The surface this binder covers is a largely nonpolar patch of helices and neighbouring loops on a bacterial protein containing a resolvase/invertase-type recombinase catalytic domain. Every structure and outcome here is a model prediction, so experiments might tell a different story.

Target sequence: MLVGYSRTALVQPEEDGDLEFEALKNYGCHEENIYQEQTASSDERYQLHMALNCLRKDDKFIVNKLSSLGYQPEDFEKVFQHIEKKSSYLVILDIAGQELDSSNKHGQSMLVSLKAMAGINFEFLREKKLEEIRLKRDKLA

Starting binder, 82 residues: MMSVKEFLRRFFYEVVELLFENPDLTPEELVKKMAEIKKDFEPKLDEESNVLFIELQFLLVSGINMSEEELEKKYEKFIKRN

Predicted starting complex, target first:
């Protein structure tokens, strides 16, 4: 099953949401399997949660762009974990001008890299900050 | 203070240089080296810029076997849209 998800900001024209909806239909999503919402970046994403919860084994979760999943590494990680838990696949229609489709070998490899880039950026900053604290403490000793 | 677009441009070209100096680099090695290069810049990124930076990194990993001309063309399209 193809499960589509589209999210636009409150300040965006409705035409942007229509374009995203049409892109999901053109990919192959049936309208009844497209979850749409218009939210601020910090708001609860009820339609995202509903879309993720309906995923079953071998389903594809399709979004238009990376920011549809969120803006922080934690946002991406939560979605990646849901998809993995459901034994499903991720499709991003446009990430840096390219499609990501984790149902094929190349796309699976690119998803591994994407997870690492999203996770390493967050984990690296935390470890750097902790190291700076340790170095300052040792210098004062 | 460096702007986000100036940071992205400098980051892109530093990684491109790395790729052509190291033609056998694996995606995993590239991701680690990109983290080191990011550390040297110490950029200040907001939410949207963080997503944009992850997308630039994705472009570079996907382009590991591309020519410099192909990478630059994709980079120009990427930055023009954003």
């Amino acid at each position: 099953m193809l499960v589509g998800y589209s999210r636009t900001a409150l300040v965006q024209p409705e035409e942007d949401g229509d374009l995203e909806f049409e892109a999901l239909k053109n990919y192959g999503c049936h309208e009844e399997n497209i979850y749409q919402e218009q939210t601020a970046s910090s708001d609860e994403r009820y339609q995202l949660h509903m879309a993720l919860n309906c995923l079953r084994k071998d389903d594809k979760f399709i979004v238009n762009k990376l920011s549809s999943l969120g803006y922080q590494p934690e946002d991406f990680e939560k979605v990646f974990q849901h998809i993995e838990k459901k034994s499903s696949y991720l499709v991003i229609l446009d990430i840096a001008g390219q499609e990501l489709d984790s149902s094929n070998k190349h796309g699976q490899s690119m998803l591994v890299s994407l997870k690492a880039m999203a996770g390493i950026n967050f984990e690296f900053l935390r470890e750097k900050k902790l190291e700076e604290i340790r170095l300052k403490r040792d210098k004062l000793a | 203070m460096m702007s986000v677009k100036e940071f992205l441009r400098r980051f892109f070209y530093e990684v491109v240089e790395l790729l052509f100096e190291n033609p056998d680099l694996t995606p995993e090695e590239l991701v680690k080296k990109m983290a080191e290069i990011k550390k040297d810049f110490e950029p200040k990124l907001d939410e949207e810029s963080n997503v944009l930076f992850i997308e630039l990194q994705f472009l570079l990993v996907s382009g590991i076997n591309m020519s410099e001309e192909e990478l630059e063309k994709k980079y120009e399209k990427f930055i023009k849209r954003n």

The binder meets the target mainly through its third helix. Each round tests a mutation in the binder against the parent, the best design so far.

Q: True or false: with F58M, the binder is predicted to bind less well than the parent.

A: True, predicted binding is weaker. Phe58, on the third helix, lies against target Ile95, Leu100, Met110, Leu114 and Met117. Methionine reaches Ser113 but misses Leu100, and binder Val61 loses target Met110. A flexible chain probably fills this nonpolar pocket less well than a flat ring. Phe58 stays.

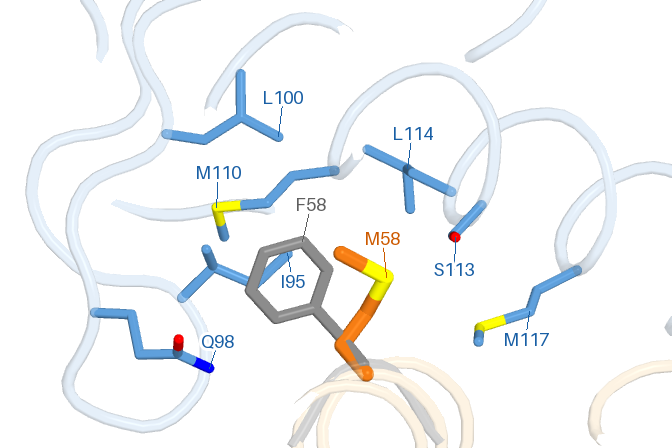
F58M beside target Ile95, Leu100, Met110 and Leu114, with the old side chain gray, the new one orange and target residues blue. The close-ups each come from a single predicted structure, whose polar contacts are dashed; the text goes by what most predictions agree on, which may be fewer bonds.

Q: I54L: keep or toss, binding-wise?

A: Keep; predicted binding improves. Ile54, also on the third helix, touches target Leu66 and Ala118. Leucine retains both and adds Leu114 and Met117, perhaps because branching farther from the backbone suits this hollow. Binder Glu55 gains target Ile95 and binder Leu59 gains target Ala96 and Gln98, although binder Ser62 loses its hydrogen bond to Gln98. The I54L variant becomes the parent.

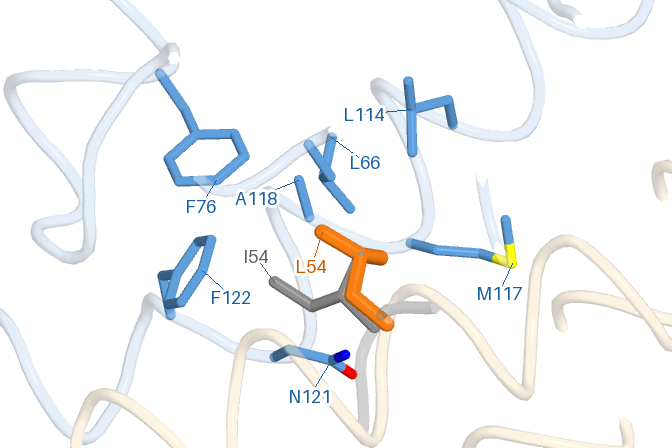
I54L among target Leu66, Leu114, Met117 and Ala118.

Q: Is the F58Y variant predicted to hold onto the target as well as the parent?

A: Yes, about as well. Tyrosine preserves the ring's contacts with target Ile95, Leu100, Met110 and Leu114. It drops the one Phe58 now makes with Gln98, while binder Ser62 regains its bond there. The hydroxyl seems tolerated but unrewarded, so Phe58 stays.

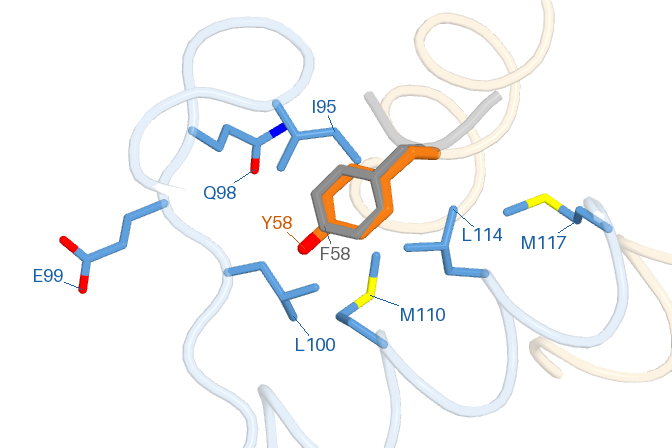
F58Y with target Ile95, Gln98, Leu100, Met110 and Leu114.

Q: Say what L59N does to the modelled interaction.

A: It loosens it greatly. Leu59, on the third helix, rests on the target loop at Ala96 and Gln98. Asparagine keeps only Ala96, and binder Phe53 and Gln57 lose target Asn121. New contacts elsewhere do not compensate, suggesting that this loop prefers nonpolar cover. Leu59 remains.

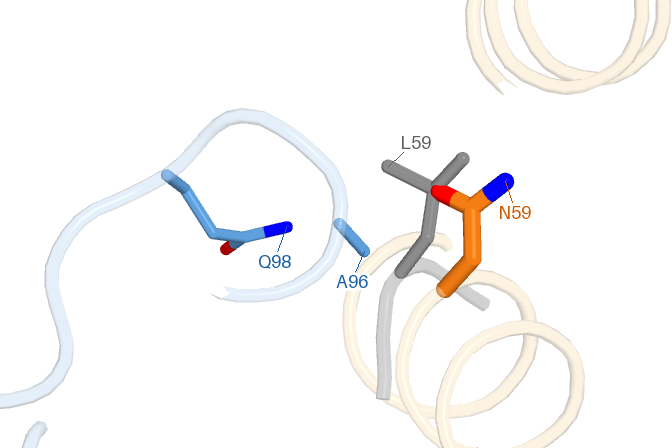
L59N next to target Ala96 and Gln98.

Q: True or false: E55K leaves the binder with weaker predicted binding than the parent.

A: True, and by a wide margin. Glu55, on the third helix, touches target Leu66 and Ile95, while lysine reaches only Leu66. Binder Val51 also loses target Ser67. The charge reversal may matter, but Glu55 has no salt bridge with the target, and the contacts explain little of so large a drop. Glu55 stays.

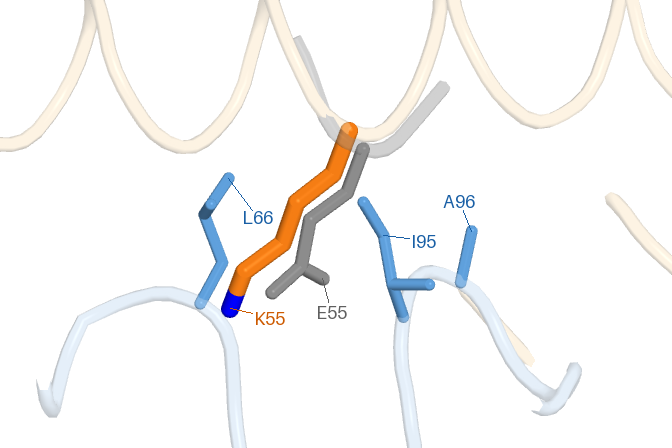
E55K near target Leu66, Ile95 and Ala96.

Q: F58L: keep or toss, going by predicted binding?

A: Toss; it worsens sharply. Leucine retains target Ile95 and Met110 and picks up Met117, but gives up Gln98, Leu100 and Leu114. Being hydrophobic is apparently not enough: the pocket seems to need the ring's reach and shape.

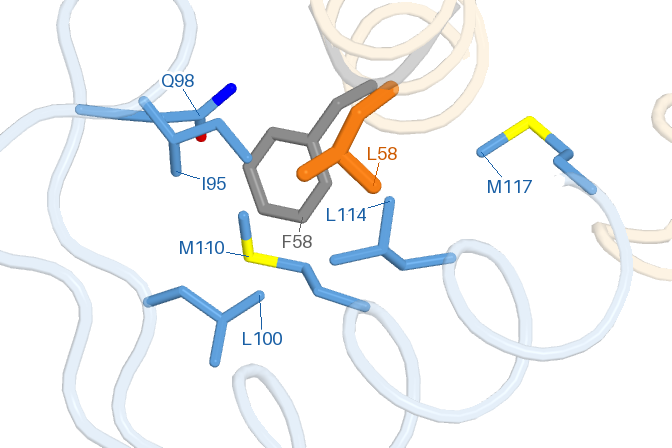
F58L with target Ile95, Leu100, Met110, Leu114 and Met117.

Q: Does the V31L variant still grip the target as well in the model?

A: No, far less well, and Val31 stays. This second-helix position touches target Met117 with either side chain. The losses come along the third helix, where Leu54, Glu55 and Phe58 part from target Leu114, Ile95 and Gln98, respectively. Leucine's shape may nudge that helix out of place.

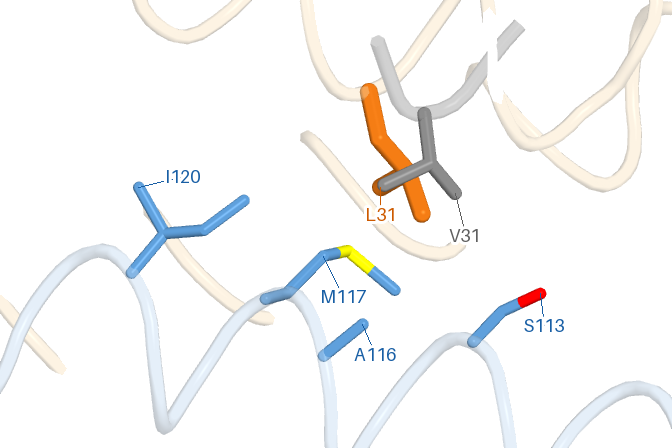
V31L facing target Ser113, Ala116, Met117 and Ile120.

Q: What is F58P predicted to do to the interaction?

A: It loosens it severely and is discarded. Proline still touches target Ile95, Met110 and Leu114, but not Gln98 or Leu100. Farther away, binder Val31 loses target Met117 and binder Val51 loses target Leu66. Besides removing the ring, proline lacks the backbone hydrogen a helix needs, so it probably distorts the main binding helix.

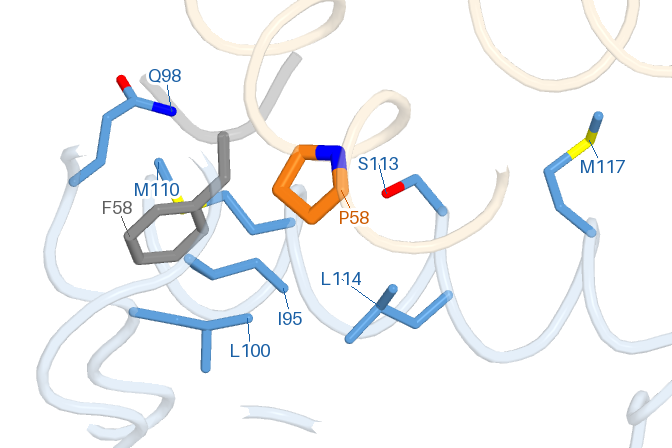
F58P with target Ile95, Leu100, Met110 and Leu114.

Q: True or false: with E47R, computed binding falls below the parent's.

A: False; it is about the same. Glu47, at the start of the third helix, leans on target Tyr71 and hydrogen bonds to Gln72. Arginine keeps only the Tyr71 contact, so neither that bond nor the negative charge appears important. The parent is unchanged.

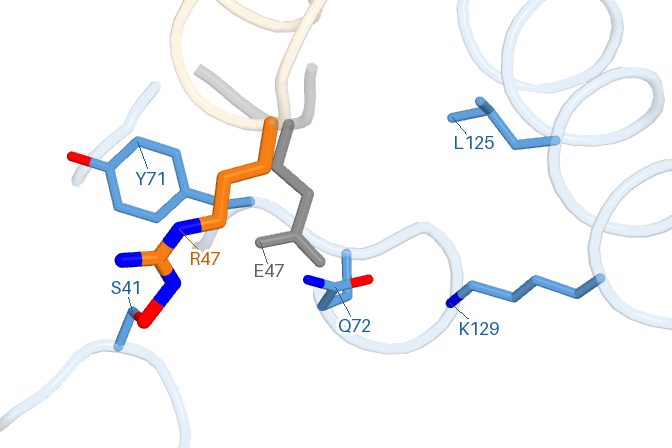
E47R beside target Tyr71 and Gln72.

Q: F41L: keep or toss, as far as predicted binding goes?

A: Either; it is essentially unaffected. Neither phenylalanine nor leucine at this second-helix position makes lasting contact with the target, which likely explains the indifference. The parent keeps Phe41.

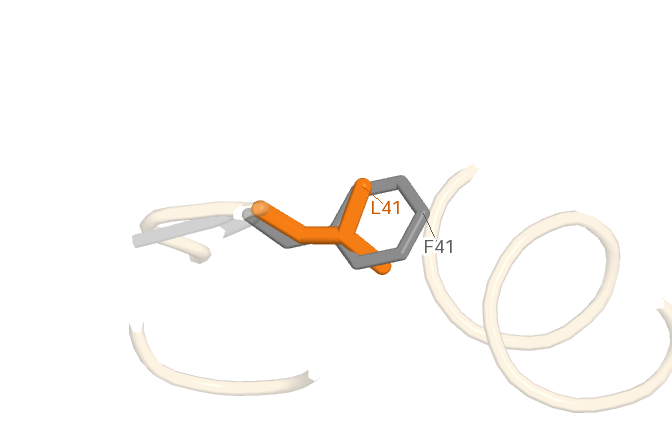
F41L, with no target residue close enough to draw.

Q: Is the F58R variant expected to hold on as well as the parent?

A: No, it fares far worse and is dropped. The model finds no reliable bound arrangement, so there are no new contacts to compare. Burying a positive charge where the ring meets target Ile95, Leu100, Met110 and Leu114 is plausibly too costly.

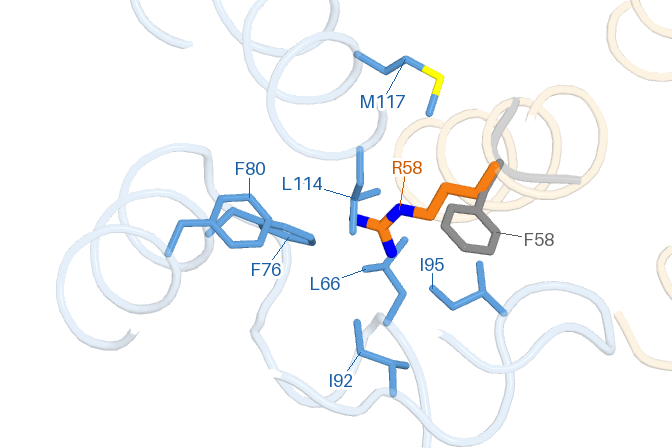
F58R laid onto the parent's pose, near target Leu66, Phe76, Ile95, Leu114 and Met117.

Q: Say how Q57W affects the predicted interaction.

A: It loosens it. Gln57, on the third helix, touches target Met117 and hydrogen bonds to Asn121. Tryptophan touches both and adds Ile120, but forfeits that bond, while binder Glu55 and Leu59 lose their hold on the target loop at Ile95, Ala96 and Gln98. Added bulk here may cost packing elsewhere. Gln57 remains.

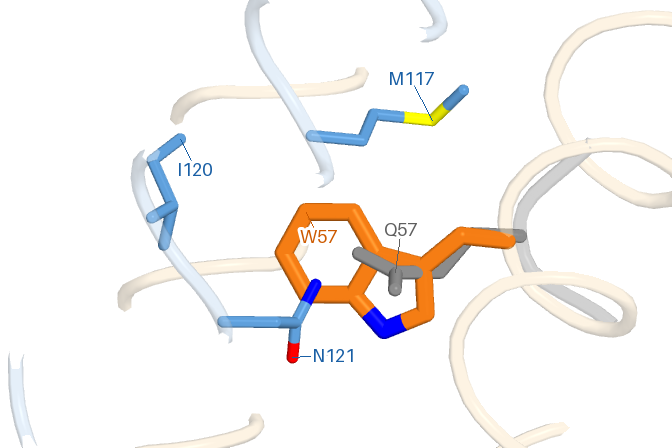
Q57W against target Met117, Ile120 and Asn121.

Q: True or false: V31I is predicted to weaken the binder's hold.

A: False; it holds about as well. Isoleucine keeps valine's contact with target Met117 and adds Ser113, though packing on target Gln98 is lost elsewhere. Unlike leucine, it shares valine's branch next to the backbone, which may be why it fits. With no clear gain, Val31 stays.

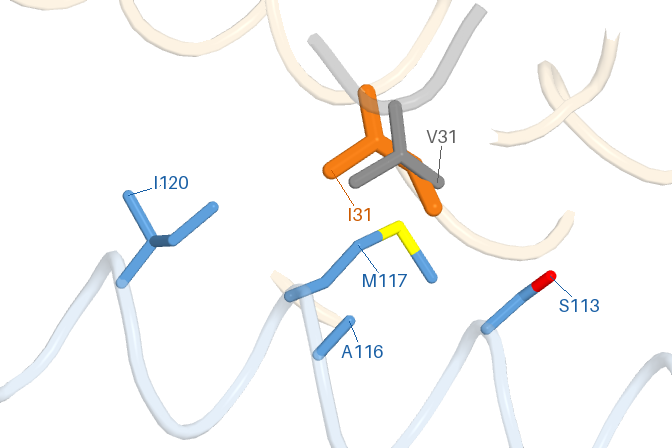
V31I with target Ser113, Ala116, Met117 and Ile120.

Q: L59R: keep or toss, judged by modelled binding?

A: Toss; it worsens greatly. Arginine still touches target Ala96 and even hydrogen bonds to its backbone, but loses Gln98. Binder Glu55 also leaves target Leu66 and Ile95. As with asparagine, a polar group seems a poor substitute for leucine's packing.

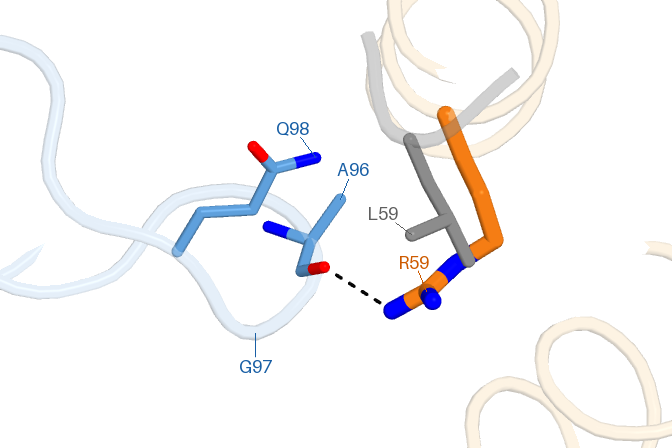
L59R along target Ala96, Gly97 and Gln98.

Q: In the prediction, does the E47T variant hold on as well as before?

A: Yes, much the same. The short threonine only grazes target Tyr71 and Gln72, both of which glutamate engages. Together with the arginine result, this suggests that the position contributes little. Glu47 is retained.

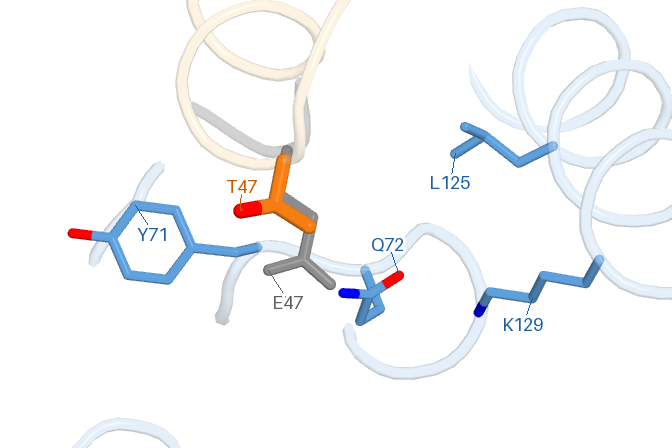
E47T near target Tyr71 and Gln72.

Q: Say what E21K does to the computed interaction.

A: Nothing notable; the interaction holds. This first-helix position has no persistent target contact before or after, so the reversed charge probably goes unfelt. The parent carries on.

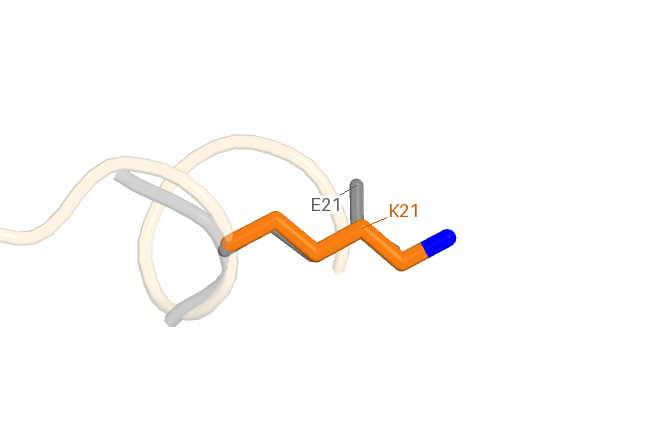
E21K, with no target residue within drawing range.

Q: True or false: with F58W, predicted binding no longer matches the parent's.

A: True, it is far weaker. Tryptophan keeps all of phenylalanine's partners and adds target Met117, yet binder Glu55, Leu59 and Val61 lose target Ile95, Gln98 and Met110, respectively. The larger ring may prop the surfaces apart. Phe58 stays.

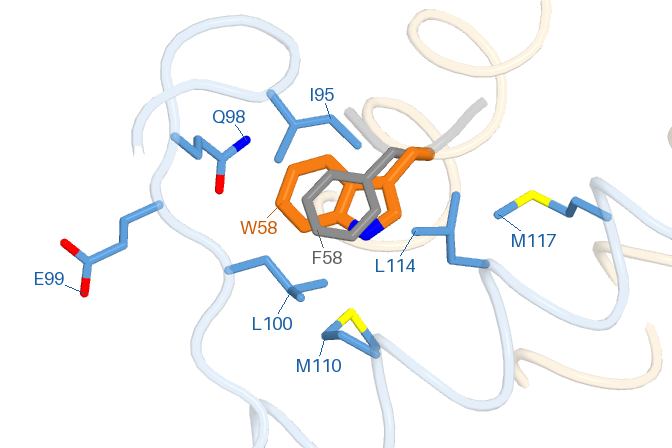
F58W among target Ile95, Gln98, Leu100, Met110, Leu114 and Met117.

Q: K38M: keep or toss, on predicted binding?

A: Keep; it improves. Lys38, on the second helix, only brushes target Asn121 and Phe124, whereas methionine settles against Phe124, likely because its uncharged chain suits the aromatic ring. Binder Pro43 joins it there, binder Glu42 forms a salt bridge with target Lys128, and binder Asn50 hydrogen bonds to target Asn121. These gains apparently outweigh binder Leu54 losing target Leu66 and Leu114, and binder Glu55 losing target Ile95. This variant becomes the parent.

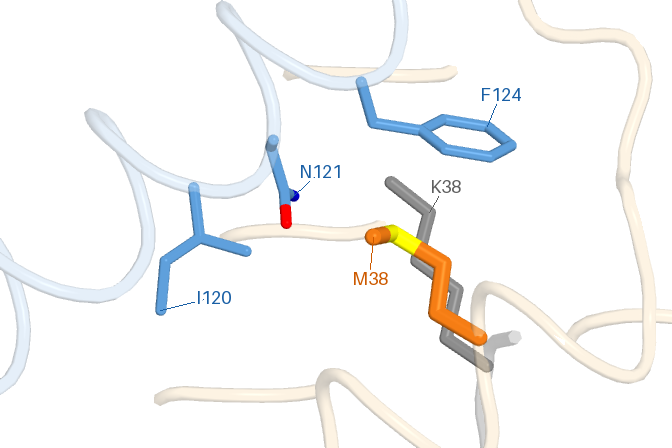
K38M beside target Ile120, Asn121 and Phe124.

The best design overall is I54L+K38M. It is predicted to bind far better than the starting binder, and its interface is modelled with confidence.

Final binder: MMSVKEFLRRFFYEVVELLFENPDLTPEELVKKMAEIMKDFEPKLDEESNVLFLELQFLLVSGINMSEEELEKKYEKFIKRN

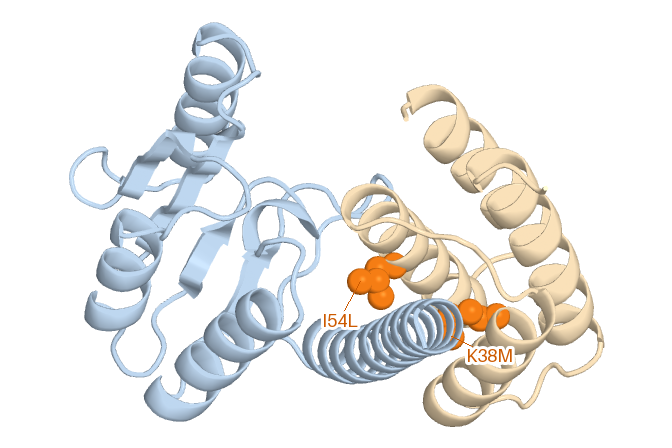
The whole final complex, with the target pale blue, the binder pale orange and the mutated side chains as orange spheres.

For this target, the predictions favor well-fitted nonpolar side chains over sheer bulk. Binder position 58 wants phenylalanine or tyrosine against target Ile95, Leu100 and Met110. Leucine suits position 54, near target Phe76, Met117 and Ala118, and position 59, beside the target's Ala96 loop. Methionine at 38 covers target Phe124, and valine or isoleucine at 31 meets target Met117. Among the binder's polar residues, Glu55 and Gln57, with its bond to target Asn121, are worth preserving, while positions 21, 41 and 47 tolerate the changes tried.

The predictions argue against smaller, larger, flexible or charged replacements for the ring at 58, polar residues at 59, lysine at 55, tryptophan at 57 and leucine at 31. They also favor judging the whole interface, since a side chain can gain contacts while its neighbours lose theirs.